# Substitutions in a nanobody against a C4 zinc finger protein

The target is a topoisomerase DNA-binding C4 zinc finger domain-containing protein from Eubacteriales.

Target sequence: MNEFIREGWQDCDNCGKEYLVRKVKYPITDSAHTINCPYCYAIVGKVPKGTDDYDLLTKEEMLRRQEDYNSRPECPECGKKMVIREGYSKFWGCSNFPTCNGSRKIQE

Starting nanobody, numbered sequentially: QVQLVESGGGLVQAGGSLRLSCAASGSIFGLNYMGWYRQAPGKQRELVAVIRRDGRTGYADSVEGRSTISSDNAKNTVYLQLSSLKPEDTAVYYCNAVEVDFVNPYELIHYWGQGTQVTVSS

The predicted pose of the binder on its target:
Amino acid sequence: MNEFIREGWQDCDNCGKEYLVRKVKYPITDSAHTINCPYCYAIVGKVPKGTDDYDLLTKEEMLRRQEDYNSRPECPECGKKMVIREGYSKFWGCSNFPTCNGSRKIQE
Amino acid sequence: QVQLVESGGGLVQAGGSLRLSCAASGSIFGLNYMGWYRQAPGKQRELVAVIRRDGRTGYADSVEGRSTISSDNAKNTVYLQLSSLKPEDTAVYYCNAVEVDFVNPYELIHYWGQGTQVTVSS
Repeated sequence: MNEFIREGWQDCDNCGKEYLVRKVKYPITDSAHTINCPYCYAIVGKVPKGTDDYDLLTKEEMLRRQEDYNSRPECPECGKKMVIREGYSKFWGCSNFPTCNGSRKIQE
Repeated sequence: QVQLVESGGGLVQAGGSLRLSCAASGSIFGLNYMGWYRQAPGKQRELVAVIRRDGRTGYADSVEGRSTISSDNAKNTVYLQLSSLKPEDTAVYYCNAVEVDFVNPYELIHYWGQGTQVTVSS
């Protein structure tokens, strides 16, 4: 019987700390494996063979990712977030490149 | 944001070996996985190997048994060891890092290095 892995905030049965589970895709078939509490490393689930996997985050890591995301400018062409890319020099490029080729110069 | 710098490419005889390196810097804590792709002239960029933060690896069929991906977390560096090289392995090899979009985790943001040329002579 396959165990279901629940997405969202959950408490670790071993250490009691709350962590977030997010489903993600792996670009190639991965073997069956365990997933572990990001705080105490106790096994909290089993993932069957496949391309689905899970990102397990502490509250601190979630806040760090949120702050980084919020710091990124929006693409002037499509509104999606931009990321730093390097051509002749560094610039903000659309995260949806090459479908969208919006860009911004890095200020300051 | 993530910067990737590849090294280790070059000219090698068929049957030989090379070790490619990719140093990552910047905001690396949000990365889901890193890996290597390659692109031969006139062909599409294709996956070679991937490595997860916990060390789990995956390989494309074309290189399985002839390549090893590994990482040195202290140096934020990923390696691709290529062995038993063939002329068809000639390509530009690109280091890749993947960030899961914060709002929609099904959307992936790819970071690429500039590439390193591997040329295998017969």

All structures and binding changes here are computed predictions, unconfirmed by measurement.

## N32T + F102I

This variant shows a predicted loss in affinity against the starting design. In CDR3, Ile102 keeps phenylalanine's contacts with target Met62, Arg65, Gln66 and Tyr69 but loses its backbone hydrogen bond to Arg22. That helical patch may prefer a broad ring, though Thr32, which grazes the target from CDR1, could also contribute.

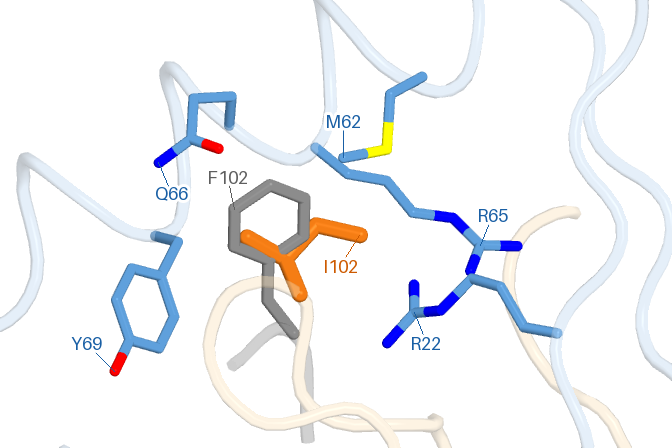
F102I beside target Arg22, Met62 and Tyr69, with the old side chain gray, the new one orange and target residues blue. Dashes in these pictures mark polar contacts in a single prediction; the text counts only contacts that most of the models share.

## F29Y + H110L

This binder is predicted to bind more weakly than the running best, still the starting design. In CDR1, Tyr29 only brushes target Glu61, Arg64 and Arg65, as phenylalanine does. In CDR3, Leu110 gains a backbone hydrogen bond to target Arg85. These contacts don't explain the loss.

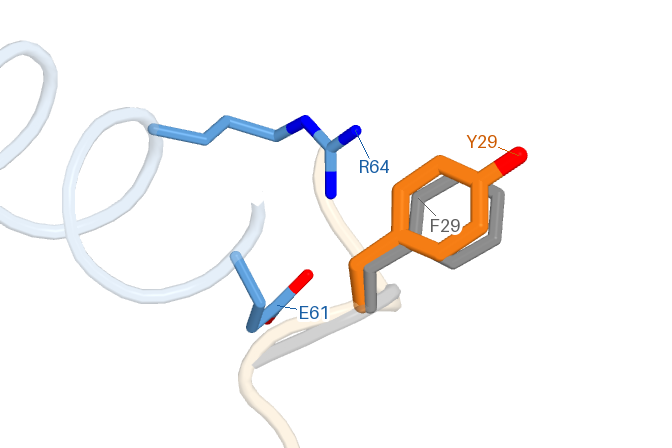
F29Y beside target Glu61 and Arg64.

## Y33F + E99K

With Y33F + E99K, the binder is expected to hold the target far less firmly, and no reliable pose emerges. CDR1's Tyr33, which lies against target Tyr26 and Pro27, loses its hydroxyl. CDR3's Glu99 forms a salt bridge with target Arg72, so lysine there plausibly turns attraction into repulsion.

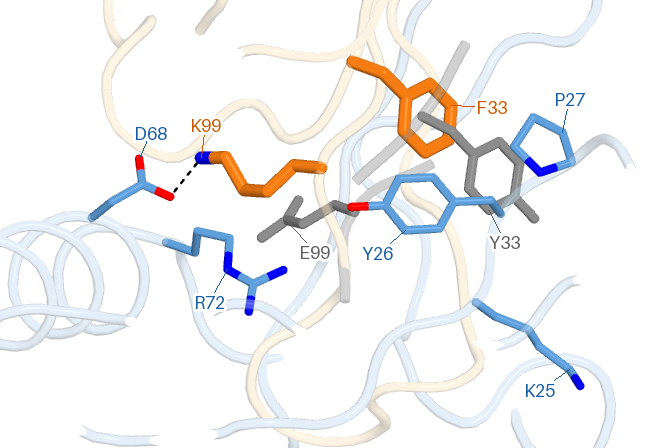
Y33F and E99K with target Tyr26, Pro27, Asp68 and Arg72.

## D101E + L108Q

The modelled interaction gains strength over the running best. In CDR3, the longer Glu101 keeps the backbone hydrogen bond to target Arg22 and adds a hydrogen bond to Tyr69. Gln108 bonds to the backbone of target Lys25, where leucine has no lasting contact. These polar additions may outweigh binder Arg52's lost salt bridge to target Asp53. Both substitutions carry forward.

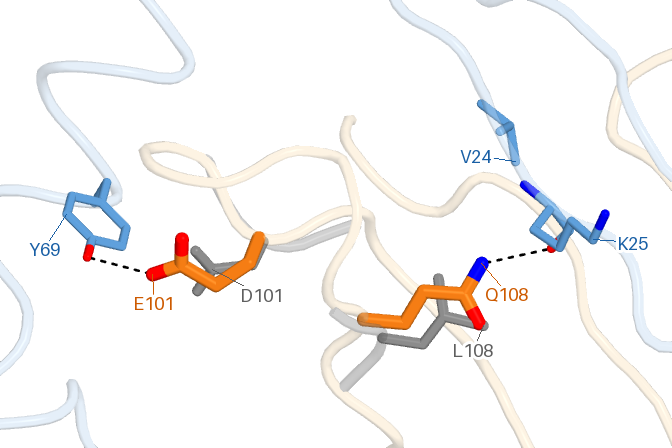
D101E and L108Q with target Val24, Lys25 and Tyr69.

## G30W + V103F

Against the running best, this variant is predicted to roughly tie. CDR1's Trp30 covers target Arg64, Arg65 and Asp68, far more than glycine reaches, but binder Phe29 loses its contact with Arg65, perhaps cancelling the benefit. In CDR3, Phe103 meets target Tyr69 as valine does. Neither is kept.

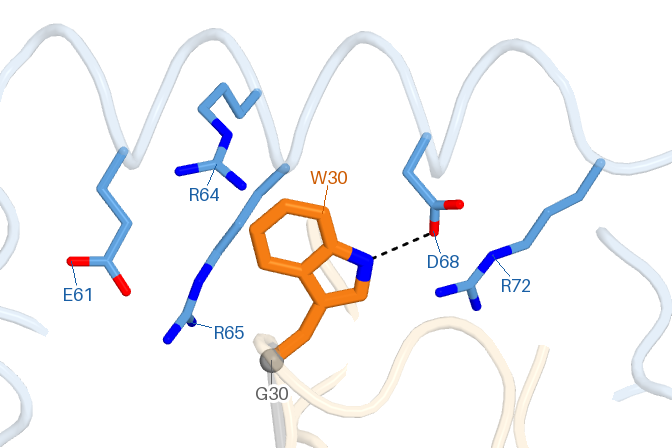
G30W beside target Arg64, Arg65 and Asp68.

## R53F + Y111W

The computed affinity is essentially unchanged. Phe53 removes a CDR2 positive charge near target Arg65. In CDR3, Trp111 stays against target Val83 and adds a hydrogen bond to the Ile84 backbone. Binder Glu101 lets go of target Tyr69, however, which may offset these gains. The running best stands.

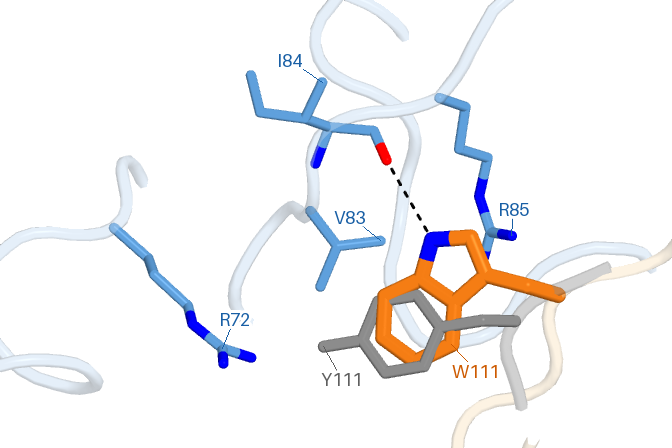
Y111W beside target Val83, Ile84 and Arg85.

## R56N + Y59N

This binder is expected to bind more weakly than the running best. CDR2's Arg56 forms salt bridges with target Asp30 and Asp53 and a hydrogen bond with His33. Short, neutral asparagine gives up all of these, the likeliest cause. Binder position 59 only skims target Ile28 either way.

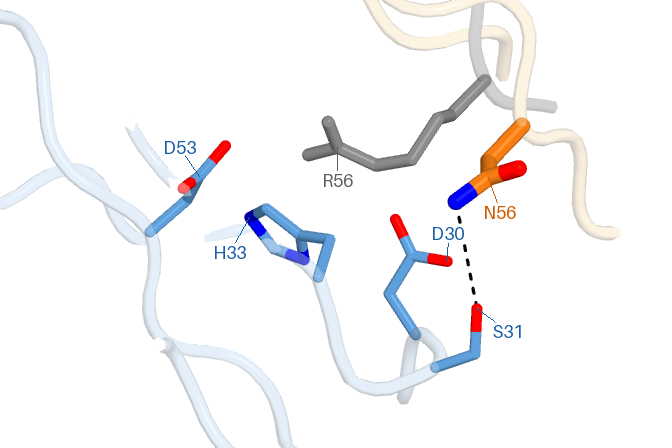
R56N among target Asp30, Ser31, His33 and Asp53.

## R52H + I109V

With these substitutions, the modelled binder holds the target less firmly. In CDR2, His52 stays against target Tyr26 but trades arginine's Asp30 salt bridge and Ile28 backbone bond for a hydrogen bond to Asp53. In CDR3, the smaller Val109 keeps target Ser95 but loses Val83. Either change could be responsible.

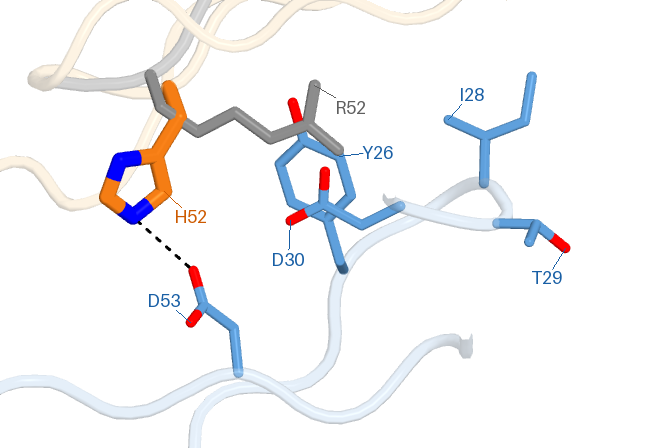
R52H with target Tyr26, Ile28, Asp30 and Asp53.

## R52Y + Y111S

The predicted interaction loses a great deal of strength against the running best. Tyr52 preserves arginine's contacts with target Tyr26, Ile28 and Asp30, apart from the salt bridge. Ser111 no longer reaches target Val83, and removing a ring from that hydrophobic side chain may be costly.

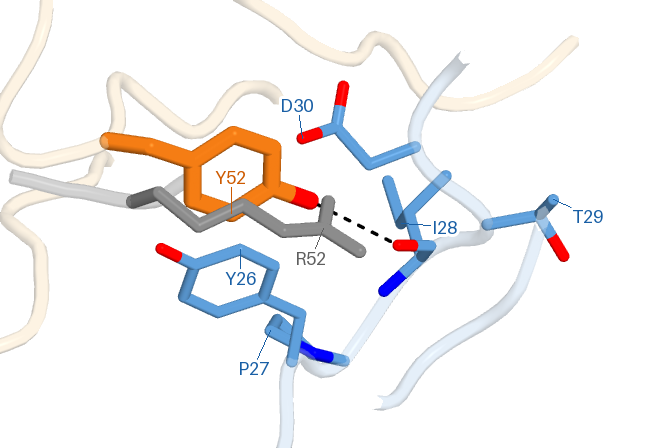
R52Y with target Tyr26, Ile28 and Asp30.

## S27E + Y33K

Against the running best, this variant is predicted to lose on binding. In CDR1, Ser27's hydrogen bond to target Asp68 gives way to a glutamate that probably repels it. Lys33 still lies along target Tyr26 and Pro27, but lacks the flat aromatic face that generally suits such rings.

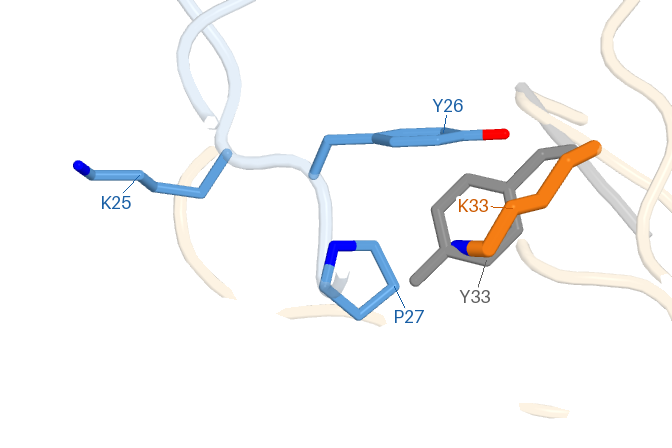
Y33K beside target Lys25, Tyr26 and Pro27.

## N32L + G58D

This variant brings a computed gain in affinity. Leu32 gives up asparagine's hydrogen bond to target Asp55 but offers Val24 a nonpolar partner. In CDR2, Asp58 rests against target Ile28, which glycine hardly reaches, although it sits near the like-charged Asp30. Better packing may outweigh the polar costs, and both substitutions join the running best.

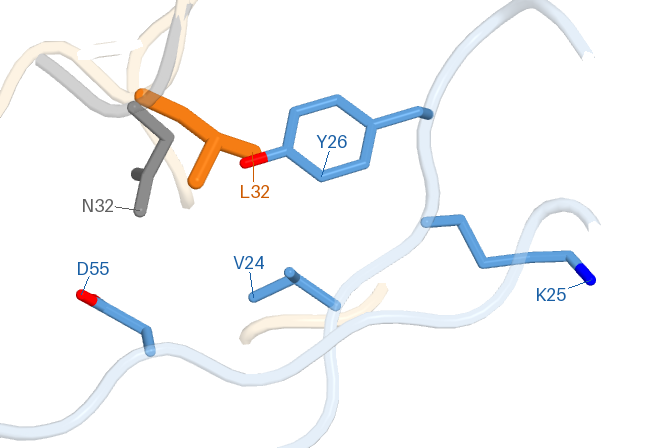
N32L with target Val24, Tyr26 and Asp55.

## R52K + Y111E

This binder is predicted to bind more weakly than the running best. Lys52 retains the contact with target Tyr26 and the salt bridge to Asp30, though it fits less closely against the latter. Glu111 only grazes target Val83, again suggesting that this spot wants a ring.

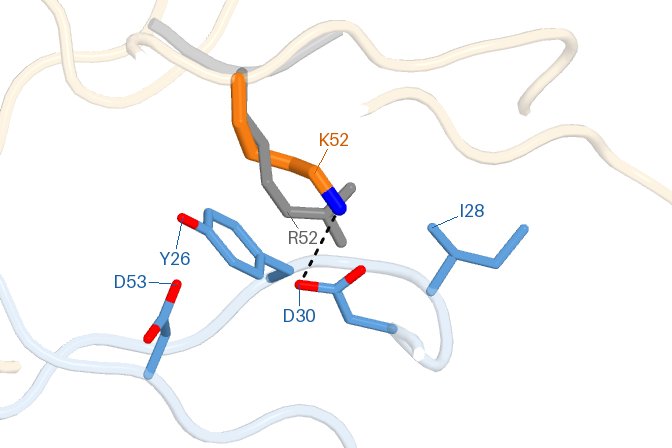
R52K with target Tyr26, Asp30 and Asp53.

## Y33H + Y59D

With this pair, the binder is expected to hold on far less firmly. His33 still touches target Tyr26 and Pro27, and Asp59 loses only a faint contact with target Ile28. The contacts alone don't account for so large a drop.

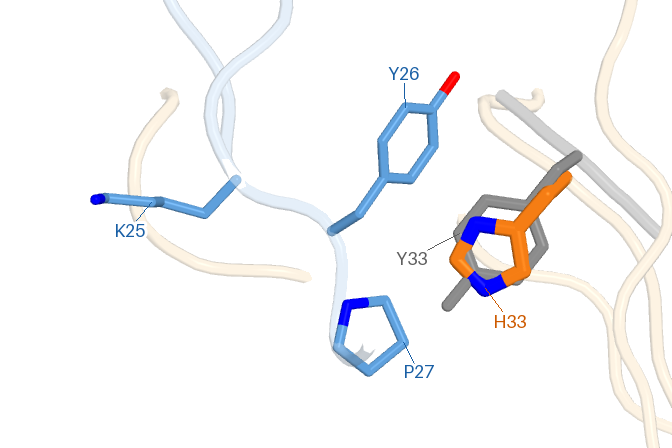
Y33H beside target Lys25, Tyr26 and Pro27.

## F29Y + R52Y

The modelled interaction gains strength over the running best, and both substitutions are kept. Tyr29 exchanges contact with target Glu61 for Asp68 and adds a backbone hydrogen bond to Arg65. Tyr52 sits against target Tyr26 and Asp30 without arginine's salt bridge. Each appears earlier in a losing variant, so their partners there, H110L and Y111S, may be to blame, although the surrounding binder has also changed.

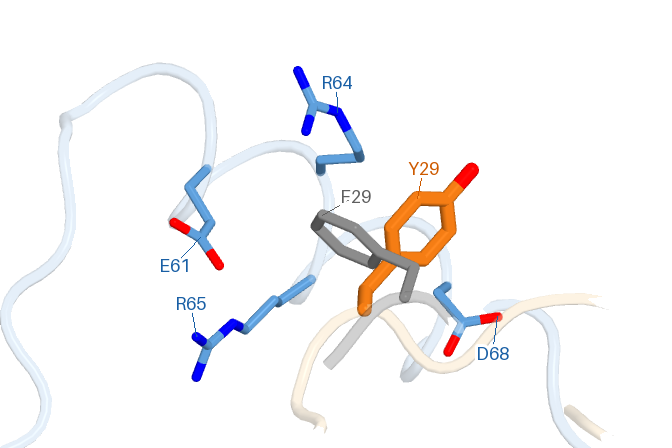
F29Y with target Glu61, Arg64, Arg65 and Asp68.

## V103Y + P105W

Against the running best, this variant is expected to lose on binding. In CDR3, Tyr103 adds a hydrogen bond to target Gln66, and Trp105 extends proline's contact with target Arg22 to Leu20. Yet binder Phe102 loses its backbone bond to Arg22, hinting that added bulk or the missing proline disturbs the loop.

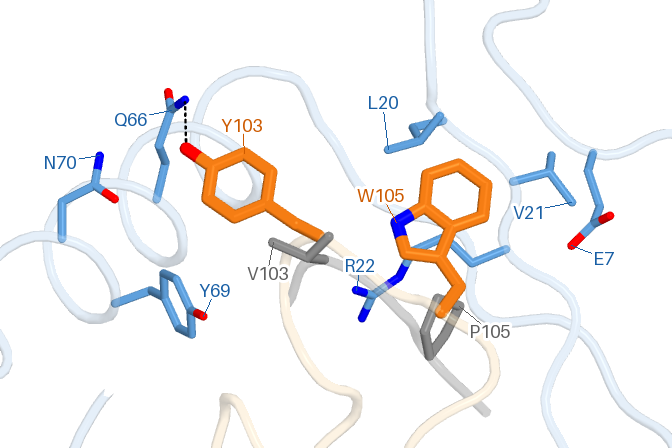
V103Y and P105W with target Leu20, Arg22, Gln66 and Tyr69.

## F102Y + I109L

The prediction is a large loss in affinity. Tyr102 keeps phenylalanine's contacts and adds a hydrogen bond to target Gln66, while Leu109 largely slips off target Val83 and Ser95. Binder His110 also loses its backbone bond to target Arg85. Isoleucine's shape may matter here, though the new hydroxyl could carry its own cost.

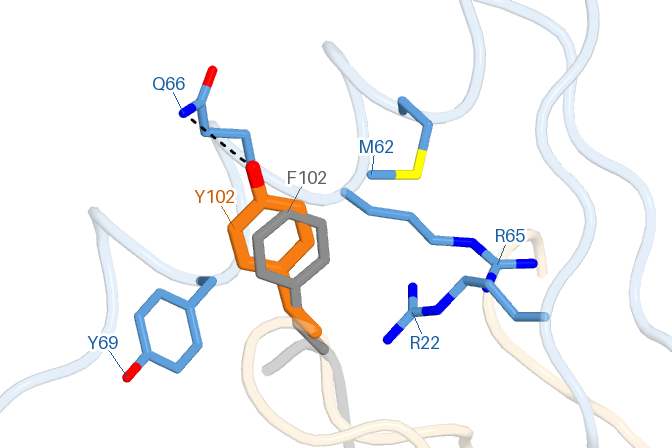
F102Y with target Arg22, Met62, Gln66 and Tyr69.

## F102D + E107N

This binder is predicted to bind far more weakly than the running best and cannot be placed reliably. Asp102 puts a small, charged group where a ring covers the target helix from Met62 to Tyr69. Also in CDR3, Asn107 removes the charge that pairs with target Lys80. Both plausibly hurt.

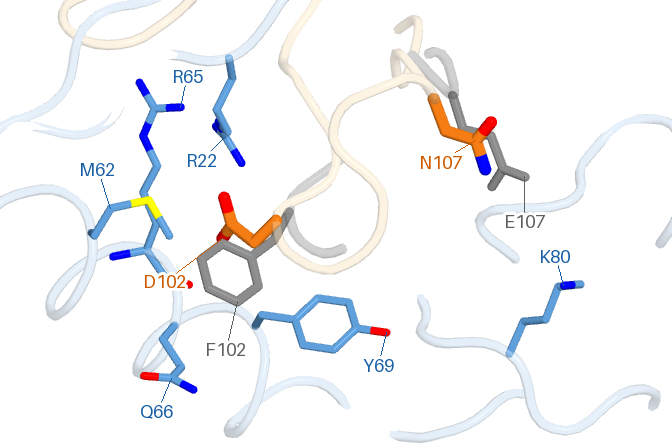
F102D and E107N with target Met62, Tyr69 and Lys80.

## V50F + V103I

With V50F + V103I, the modelled binder holds the target much less firmly. CDR2's Phe50 makes fuller contact with target Ile28 than valine does, and Ile103 stays on target Tyr69. Crowding by the larger side chains is possible, but the contacts give no clear explanation.

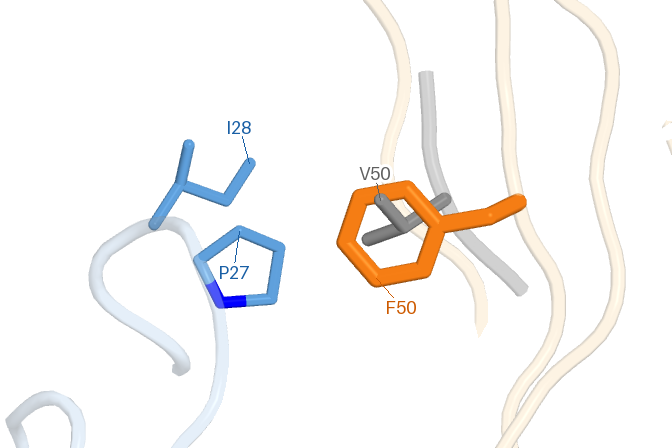
V50F beside target Pro27 and Ile28.

## R56N + Y106Q

The computed interaction weakens sharply against the running best, and the pose shifts. Asn56 offers only a hydrogen bond to target Asp30 in place of arginine's salt bridges, while CDR3's Gln106 loses tyrosine's contact with target Lys25. A second loss involving R56N suggests that the arginine matters.

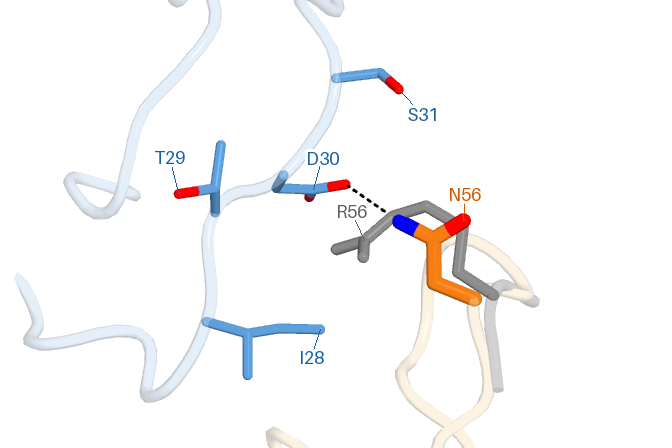
R56N near target Asp30 and Ser31, with the old binder laid onto the new pose.

## The final design

The best design carries F29Y + N32L + R52Y + G58D + D101E + L108Q. It is predicted to bind far better than the start, with a confidently modelled interface.

Final sequence: QVQLVESGGGLVQAGGSLRLSCAASGSIYGLLYMGWYRQAPGKQRELVAVIYRDGRTDYADSVEGRSTISSDNAKNTVYLQLSSLKPEDTAVYYCNAVEVEFVNPYEQIHYWGQGTQVTVSS

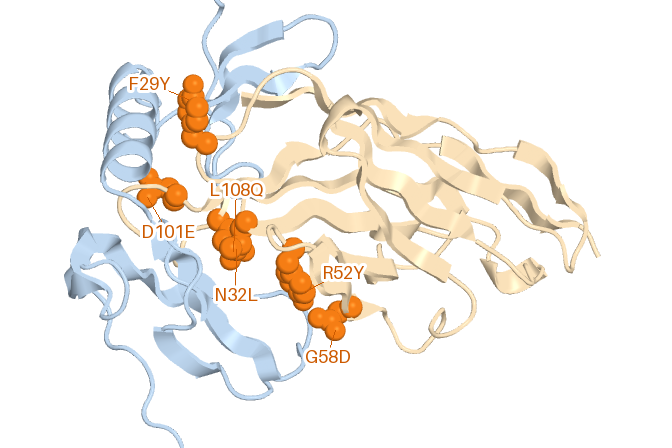
The final complex, with the target pale blue, the binder pale orange and changed side chains as orange spheres.

## What this target wants

Because the substitutions come in pairs, preferences at single positions are inferences. The predictions favor aromatic and nonpolar side chains across several patches. Binder Tyr29 and Phe102 cover the target helix around Arg65, while binder Leu32, Tyr33 and Tyr52 gather around target Tyr26. Binder Ile109 and Tyr111 cover target Val83.

Among polar contacts, they favor a positive Arg56 between target Asp30 and Asp53, and acidic Glu99 and Glu107 facing target Arg72 and Lys80. The favored binder also carries Asp58, Glu101 and Gln108, the last bonding to the backbone of target Lys25.

The predictions disfavor variants that replace binder Tyr33, Phe102 or Ile109, strip the ring from position 111, or remove the charges at 56, 99 and 107. Extra bulk at binder positions 30, 50, 103 and 105 brings no predicted gain in the pairs tried, even where it adds contacts.